User: The target is a SnoaL-like domain-containing protein from Flavobacteriaceae, possibly just one domain of it, and the binder is a 74-residue minibinder.

Target sequence: MKSATDFVTAFNNFDWTTFRASFTDDATIFYPFWNQAGRMQGKSELKTIWLTIFPEFVDTKNTRKLKINPKDINIQLYPQTAIVTFHLGNGVERLSRRTLVMVKENENWKIAHLHASSVSENKK

Starting binder: GSSRYRFLKMFRYQDFLLEVYERDGQRYYRIIRLGLDKGNPDSAADAERAEYIPVPPGVDYEAVVREKYGVKPQ

Predicted complex (target, then binder):
Amino acid sequence: MKSATDFVTAFNNFDWTTFRASFTDDATIFYPFWNQAGRMQGKSELKTIWLTIFPEFVDTKNTRKLKINPKDINIQLYPQTAIVTFHLGNGVERLSRRTLVMVKENENWKIAHLHASSVSENKK
Amino acid sequence: GSSRYRFLKMFRYQDFLLEVYERDGQRYYRIIRLGLDKGNPDSAADAERAEYIPVPPGVDYEAVVREKYGVKPQ
């Protein structure tokens, strides 16, 4: 719970140090904006690709903050693993879904896999 | 239809993500609005539906964005 909250807070504040530290070294991401490359793999690709999509994380002139507010949070907890699911958006125009597969490393929960997807009625 | 469009690169311009593709010697752009003005970067549907826009040689992404959206790149 707290680690997932820290991840969201870091994203909202474009806090790269905290955001990057939330992931395992070998983490993978499926994210809808980078359709052709498919899977981001490892912290090196995360840094290269994620910062291309969201350069605000390293833009010293950036004043923007996001308001990501996870809803309908569900946690499936196992001894060394957790699956955290939630959605974003208002549910009227768009339902965005997020899955975090988390692992416990040295008493710290980190994201091993992030999957982002959306469902929308509007095809245009 | 695998390999019809070969991904070349992507870059961020204002609140848009631009993806560059190549097919048969022709460049194509996909322009994806990120929705950052709404505080939530949730544009998966826009990304799935973005069209491949052919770009003649010598035309840069600024011209493509102006032509498609009437927006001046910064």

What is the site like?

Reply: It combines aromatic and aliphatic target residues, including Y31, F33, W34, I53, F54, L66 and I68, with charged ones such as E56, R64, K71, R94 and R98. All structures and effects here come from a prediction model, so real binding may differ.

User: Taking the starting binder as the incumbent, what does Y21H do?

Reply: Predicted affinity is about the same. Y21 lies against target Q36, while histidine makes no lasting contact, so that packing seems dispensable. The mutation is not kept.

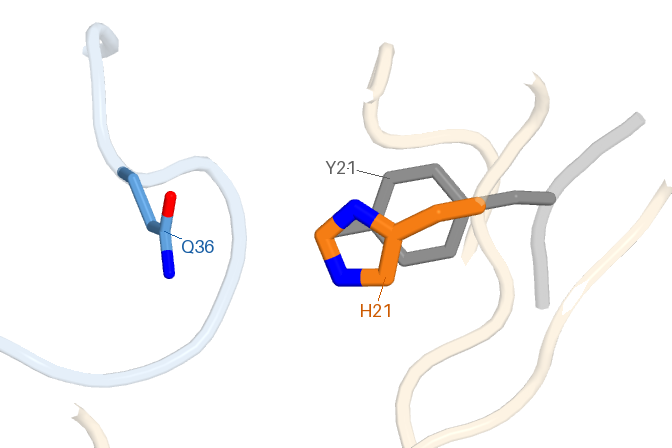
Y21H near target Q36, with the old side chain gray, the new one orange and target residues blue. Throughout, dashed lines are the polar contacts of just the one model drawn; the description keeps to bonds found in a majority of the models.

User: What about L36Q?

Reply: Predicted affinity decreases sharply, and the incumbent stays. This loop leucine rests against target R64. The mutant cannot be placed reliably, so its contacts are unknown, but a polar amide may be a poor substitute for leucine's nonpolar surface.

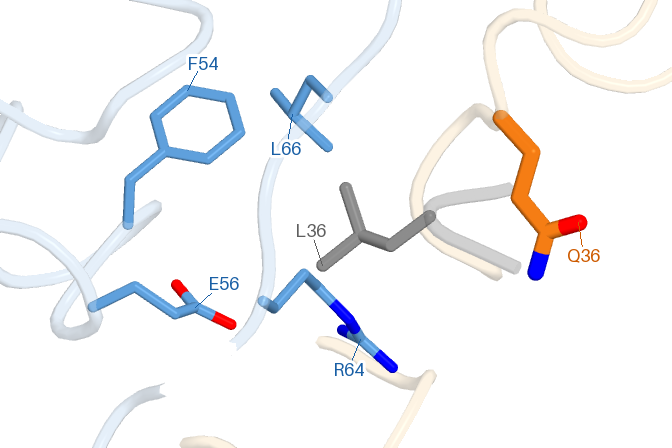
L36Q overlaid on the earlier pose, with target F54, E56, R64 and L66.

User: And F7Q/A45Q?

Reply: Predicted affinity holds steady, so neither is kept. Both positions previously only grazed the target. Now Q7 hydrogen-bonds to target W34 and Q45 leans on target R94, but binder G39 loses its backbone hydrogen bond to target K67. Gains and losses may cancel.

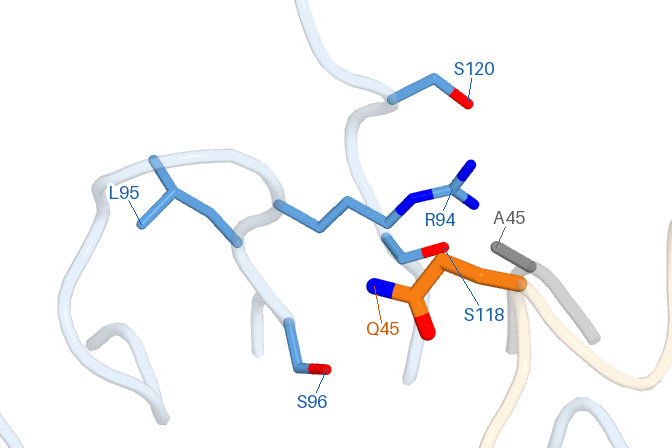
A45Q with target R94, L95, S96, S118 and S120.

User: How does R12G/D15E/P41K fare?

Reply: It is dropped, with much lower predicted affinity and no dependable pose. In the incumbent, R12 hydrogen-bonds to the backbone of target I53 and forms a salt bridge with target E56. Binder D15 pairs with target R64, and P41 nestles against target F11, F54, L66 and I68. Glycine cannot do arginine's work, though any of these mutations could contribute.

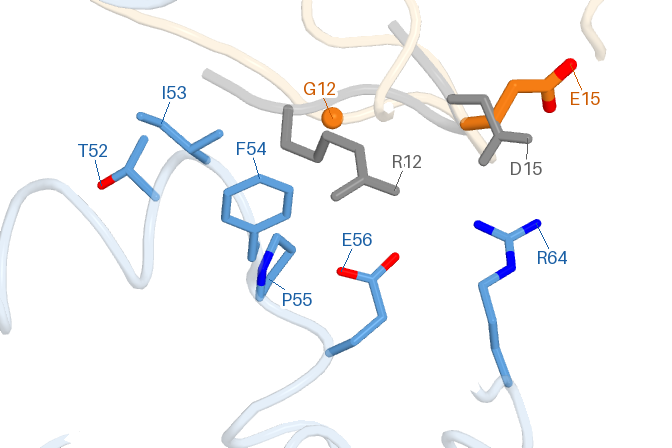
R12G and D15E overlaid on the earlier pose, with target T52 through E56 and R64.

User: What happens with G39A/P41K?

Reply: Predicted affinity hardly moves, and the incumbent stays. The pose shifts: A39 loses the backbone bond to target K67, and K41 gives up proline's hydrophobic contacts. Perhaps compensating, binder L34 reaches target F54, and L36 reaches target F14 and L66. P41K alone therefore seems unlikely to explain the previous mutant's decline.

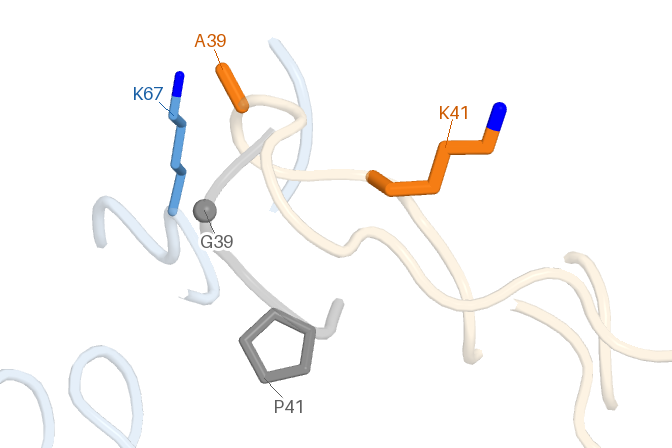
G39A and P41K near target K67, with the old binder overlaid on the new pose.

User: And N40D/P41F?

Reply: Predicted affinity increases, making this the incumbent. N40 only brushed the target, whereas D40 hydrogen-bonds to target N69 and forms a salt bridge with target K71. F41 covers target F54, L66 and I68, as proline did, and both new residues make backbone hydrogen bonds with target K67, replacing the one from G39. The loop seems better anchored, though the credit cannot be divided.

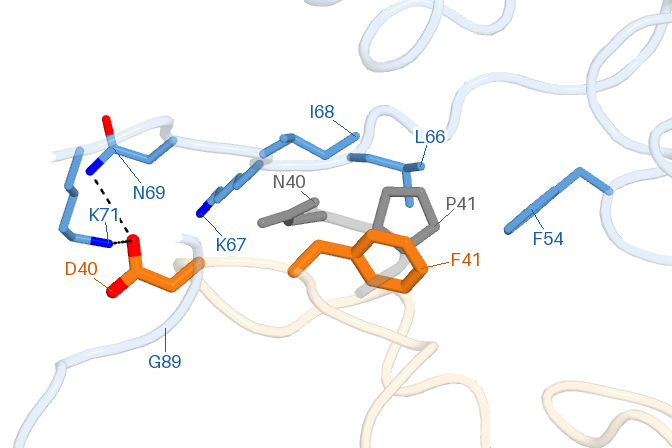
N40D and P41F with target F54, L66 through N69, K71 and G89, the old binder overlaid on the new pose.

User: What does L17N/A44W/A47I do to that?

Reply: Predicted affinity is far lower, and the mutant is discarded without a reliable pose. L17 had touched target F33 and I53, while the helix alanines sat against target P32, with A47 also meeting F33. Lost hydrophobic contact or crowding by larger side chains could be responsible.

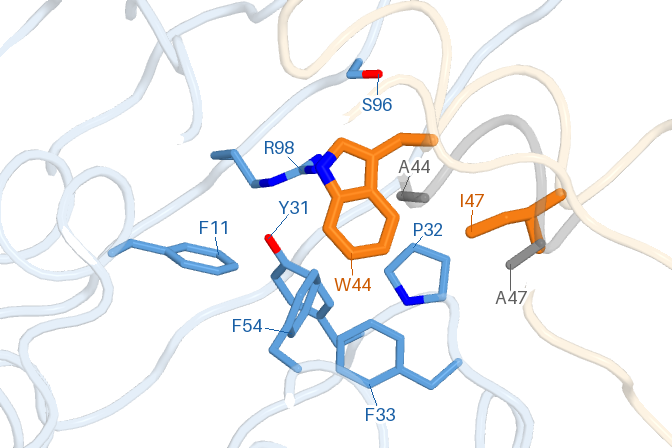
A44W and A47I with target F11, Y31, P32, F33, F54, S96 and R98.

User: How about E19W/L36D?

Reply: A large decrease in predicted affinity rules it out, and its placement is uncertain. In the incumbent, E19 lies on target F33, and L36 contacts target F54, R64 and L66. A charge beside those nonpolar residues is plausibly costly, echoing L36Q, but the tryptophan may also interfere.

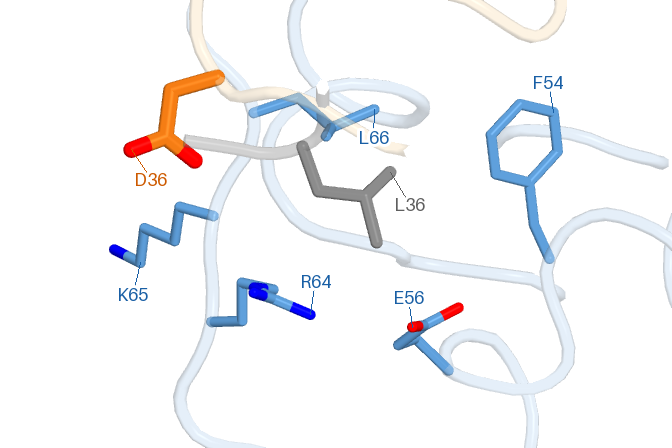
L36D overlaid on the earlier pose, with target F54, E56, R64, K65 and L66.

User: And F7S/L34W?

Reply: Predicted affinity decreases steeply, so it is set aside. F7 had no stable target contact and L34 merely grazed target I53. With no trustworthy pose for the mutant, the contacts do not explain the result.

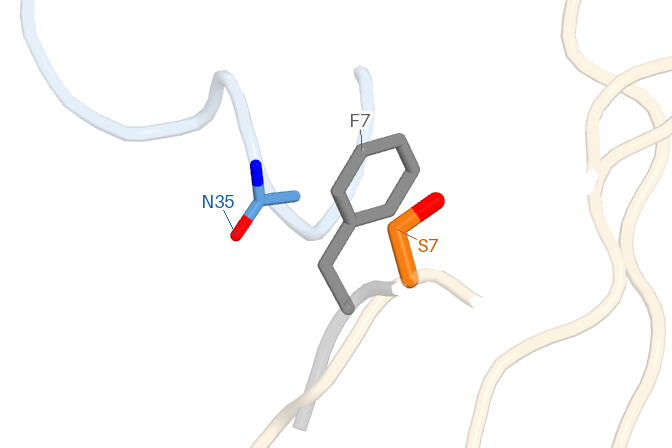
F7S overlaid on the earlier pose, near target N35.

User: What comes of F7G/S43L/V59A?

Reply: Predicted affinity is higher, and all three are carried forward. S43 hydrogen-bonded to target Y31, whereas L43 fits against target Y31, F33 and F54. Binder E48 also gains a salt bridge with target R94. G7 only skims target N35, and position 59 stays out of contact. Covering the aromatic patch is a plausible cause, though S43L is not tested alone.

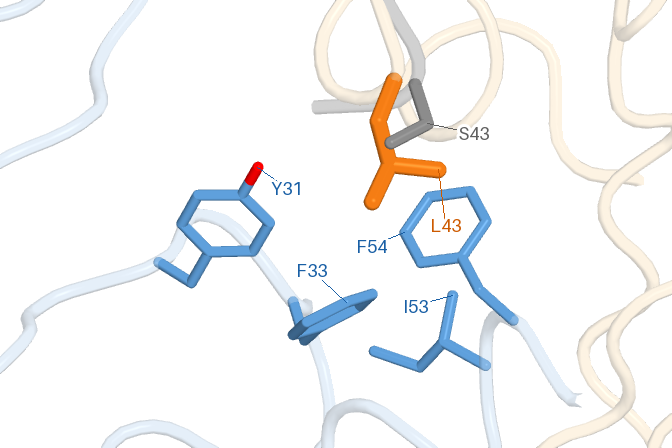
S43L with target Y31, F33, I53 and F54.

User: What about Y29L?

Reply: Predicted affinity increases, and this becomes the incumbent. Neither residue at this strand position holds any contact with the target, but binder Y5 gains a hydrogen bond to the backbone of target N35. The effect may be indirect, through a resettling of the binder's strands.

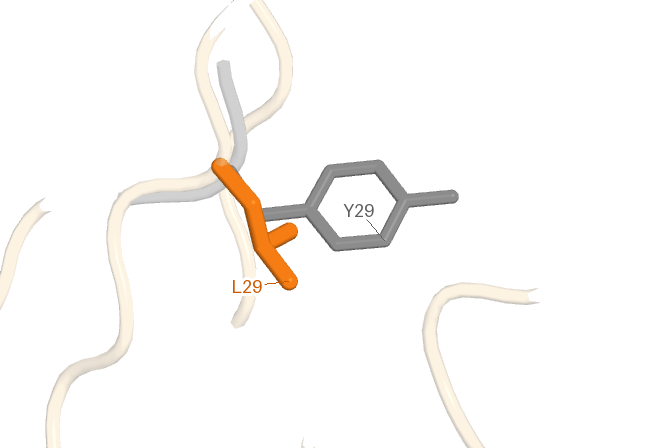
Y29L, with no target residue close enough to draw.

User: And F41Y/G58D?

Reply: Predicted affinity is essentially unchanged, so neither is adopted. Tyrosine keeps phenylalanine's packing on target F54, L66 and I68 and its backbone bond to target K67. The hydroxyl seems to add nothing, and position 58 makes no lasting contact either way.

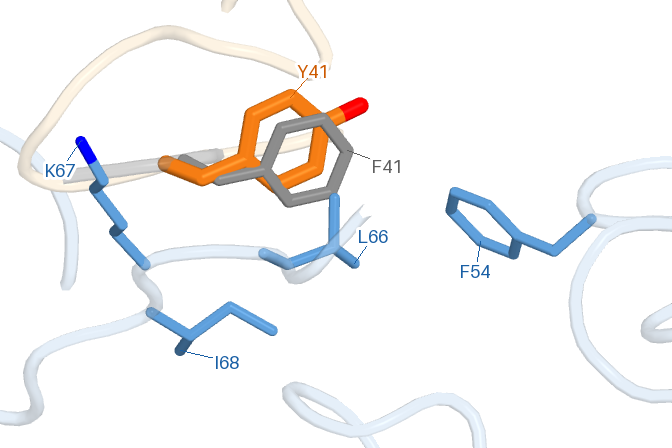
F41Y with target F54, L66, K67 and I68.

User: How does D15Y/L36I/R49E compare?

Reply: Its predicted affinity is much lower, with no reliable pose, and the incumbent stands. R49E removes a positive charge near target R94, which looks helpful in principle. However, D15Y removes the charge that pairs with target R64, and isoleucine branches differently where leucine met target F54 and L66. Their effects cannot be separated.

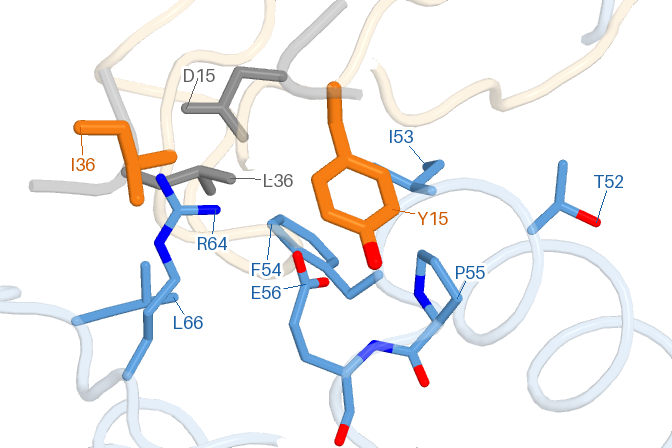
D15Y and L36I overlaid on the earlier pose, with target T52 through E56, R64 and L66.

User: What about D40N/F41Y?

Reply: There is little change in predicted affinity, and the incumbent stays. N40 loses the salt bridge to target K71 but keeps the hydrogen bonds to target K67 and N69, while Y41 matches phenylalanine's contacts. That salt bridge appears optional, suggesting that the earlier N40D/P41F gain owed more to the aromatic ring.

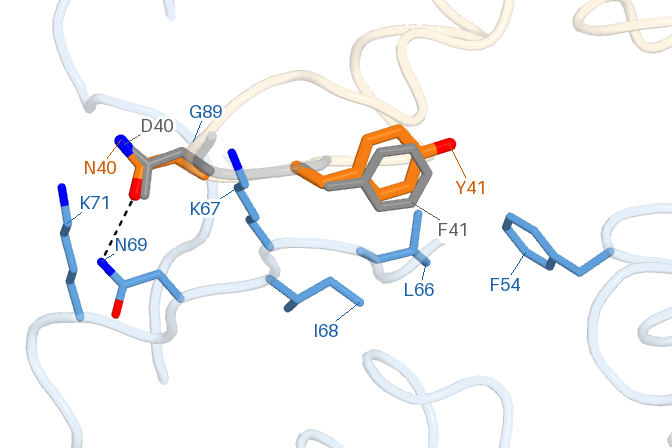
D40N and F41Y with target F54, L66 through N69, K71 and G89.

User: And L8F?

Reply: Predicted affinity stays level, so leucine remains. It only brushes target N35, and phenylalanine finds no steady partner, so this position seems peripheral.

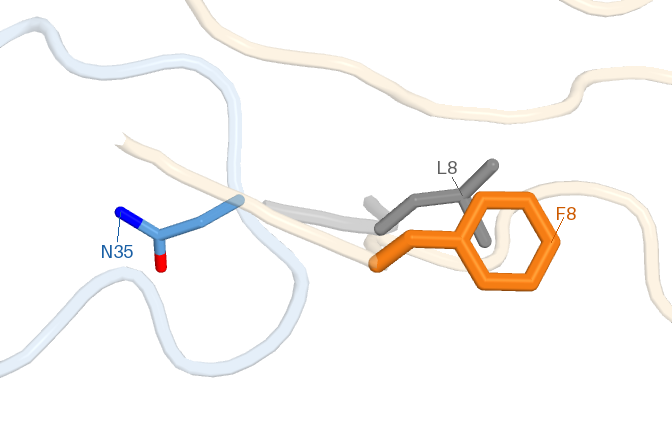
L8F near target N35.

User: What does L43V do?

Reply: It leaves predicted affinity about where it was and is not kept. Valine retains target Y31, F33 and F54 but no longer reaches target I53. Binder L17 picks up target F33, while Y5 loses its bond to target N35. A smaller aliphatic side chain apparently suffices.

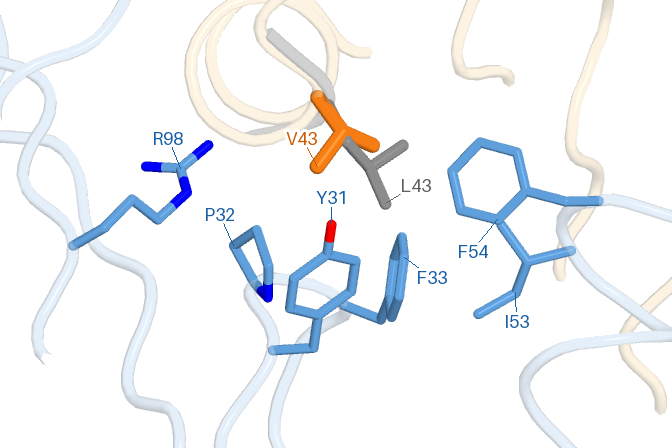
L43V with target Y31, P32, F33, I53, F54 and R98.

User: And R12W/L36W/Y52M?

Reply: Predicted affinity decreases greatly, and the mutant is rejected. W12 hydrogen-bonds to the backbone of target T52 and I53 but loses the salt bridge to target E56. W36 keeps leucine's partners and adds target E56, yet binder D15 and D37 both lose their salt bridges to target R64. Position 52 of the binder stays out of contact. The bulky rings may disrupt charge pairing that extra packing cannot replace.

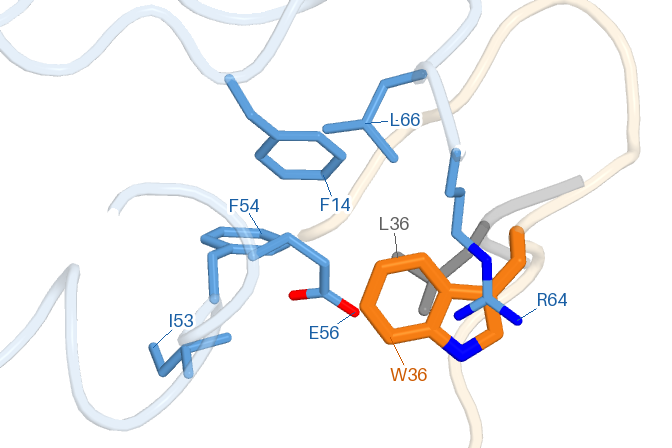
L36W with target F14, I53, F54, E56, R64 and L66.

User: Which design comes out best overall?

Reply: The incumbent carrying F7G/Y29L/N40D/P41F/S43L/V59A. Its predicted affinity is far higher than the starting binder's, and its interface is modelled with confidence.

Final binder: GSSRYRGLKMFRYQDFLLEVYERDGQRYLRIIRLGLDKGDFDLAADAERAEYIPVPPGADYEAVVREKYGVKPQ

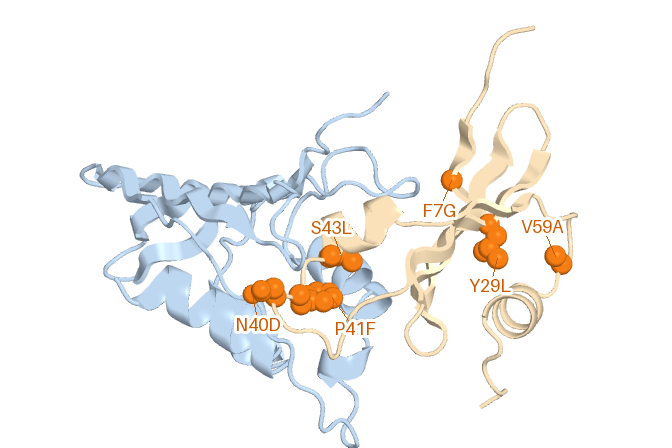
The final complex, with the target pale blue, the binder pale orange and side chains that differ from the start as orange spheres.

User: So what does this target want from a binder?

Reply: The predictions favor a hydrophobic center with polar contacts around it. Binder position 36 suits leucine, against target F54, R64 and L66. Position 41 suits phenylalanine or tyrosine, over target F54, L66 and I68. Position 43 takes leucine or valine, against target Y31, F33 and F54. Aspartate or asparagine serves at position 40, which joins 41 in bonding to the backbone of target K67.

Around these, the best design pairs binder R12 with target E56, binder D15 and D37 with target R64, binder D42 with target R98, and binder E48 with target R94, though none of these side chains is tested alone. Away from the contacts, leucine is favored over tyrosine at binder position 29.

The predictions argue most directly against replacing L36: every mutant that does so has much lower predicted affinity, although only glutamine is tested by itself. More tentatively, they disfavor removing the charge at binder position 12 or 15, making 17 polar, or adding bulk at 19, 34, 44 or 47.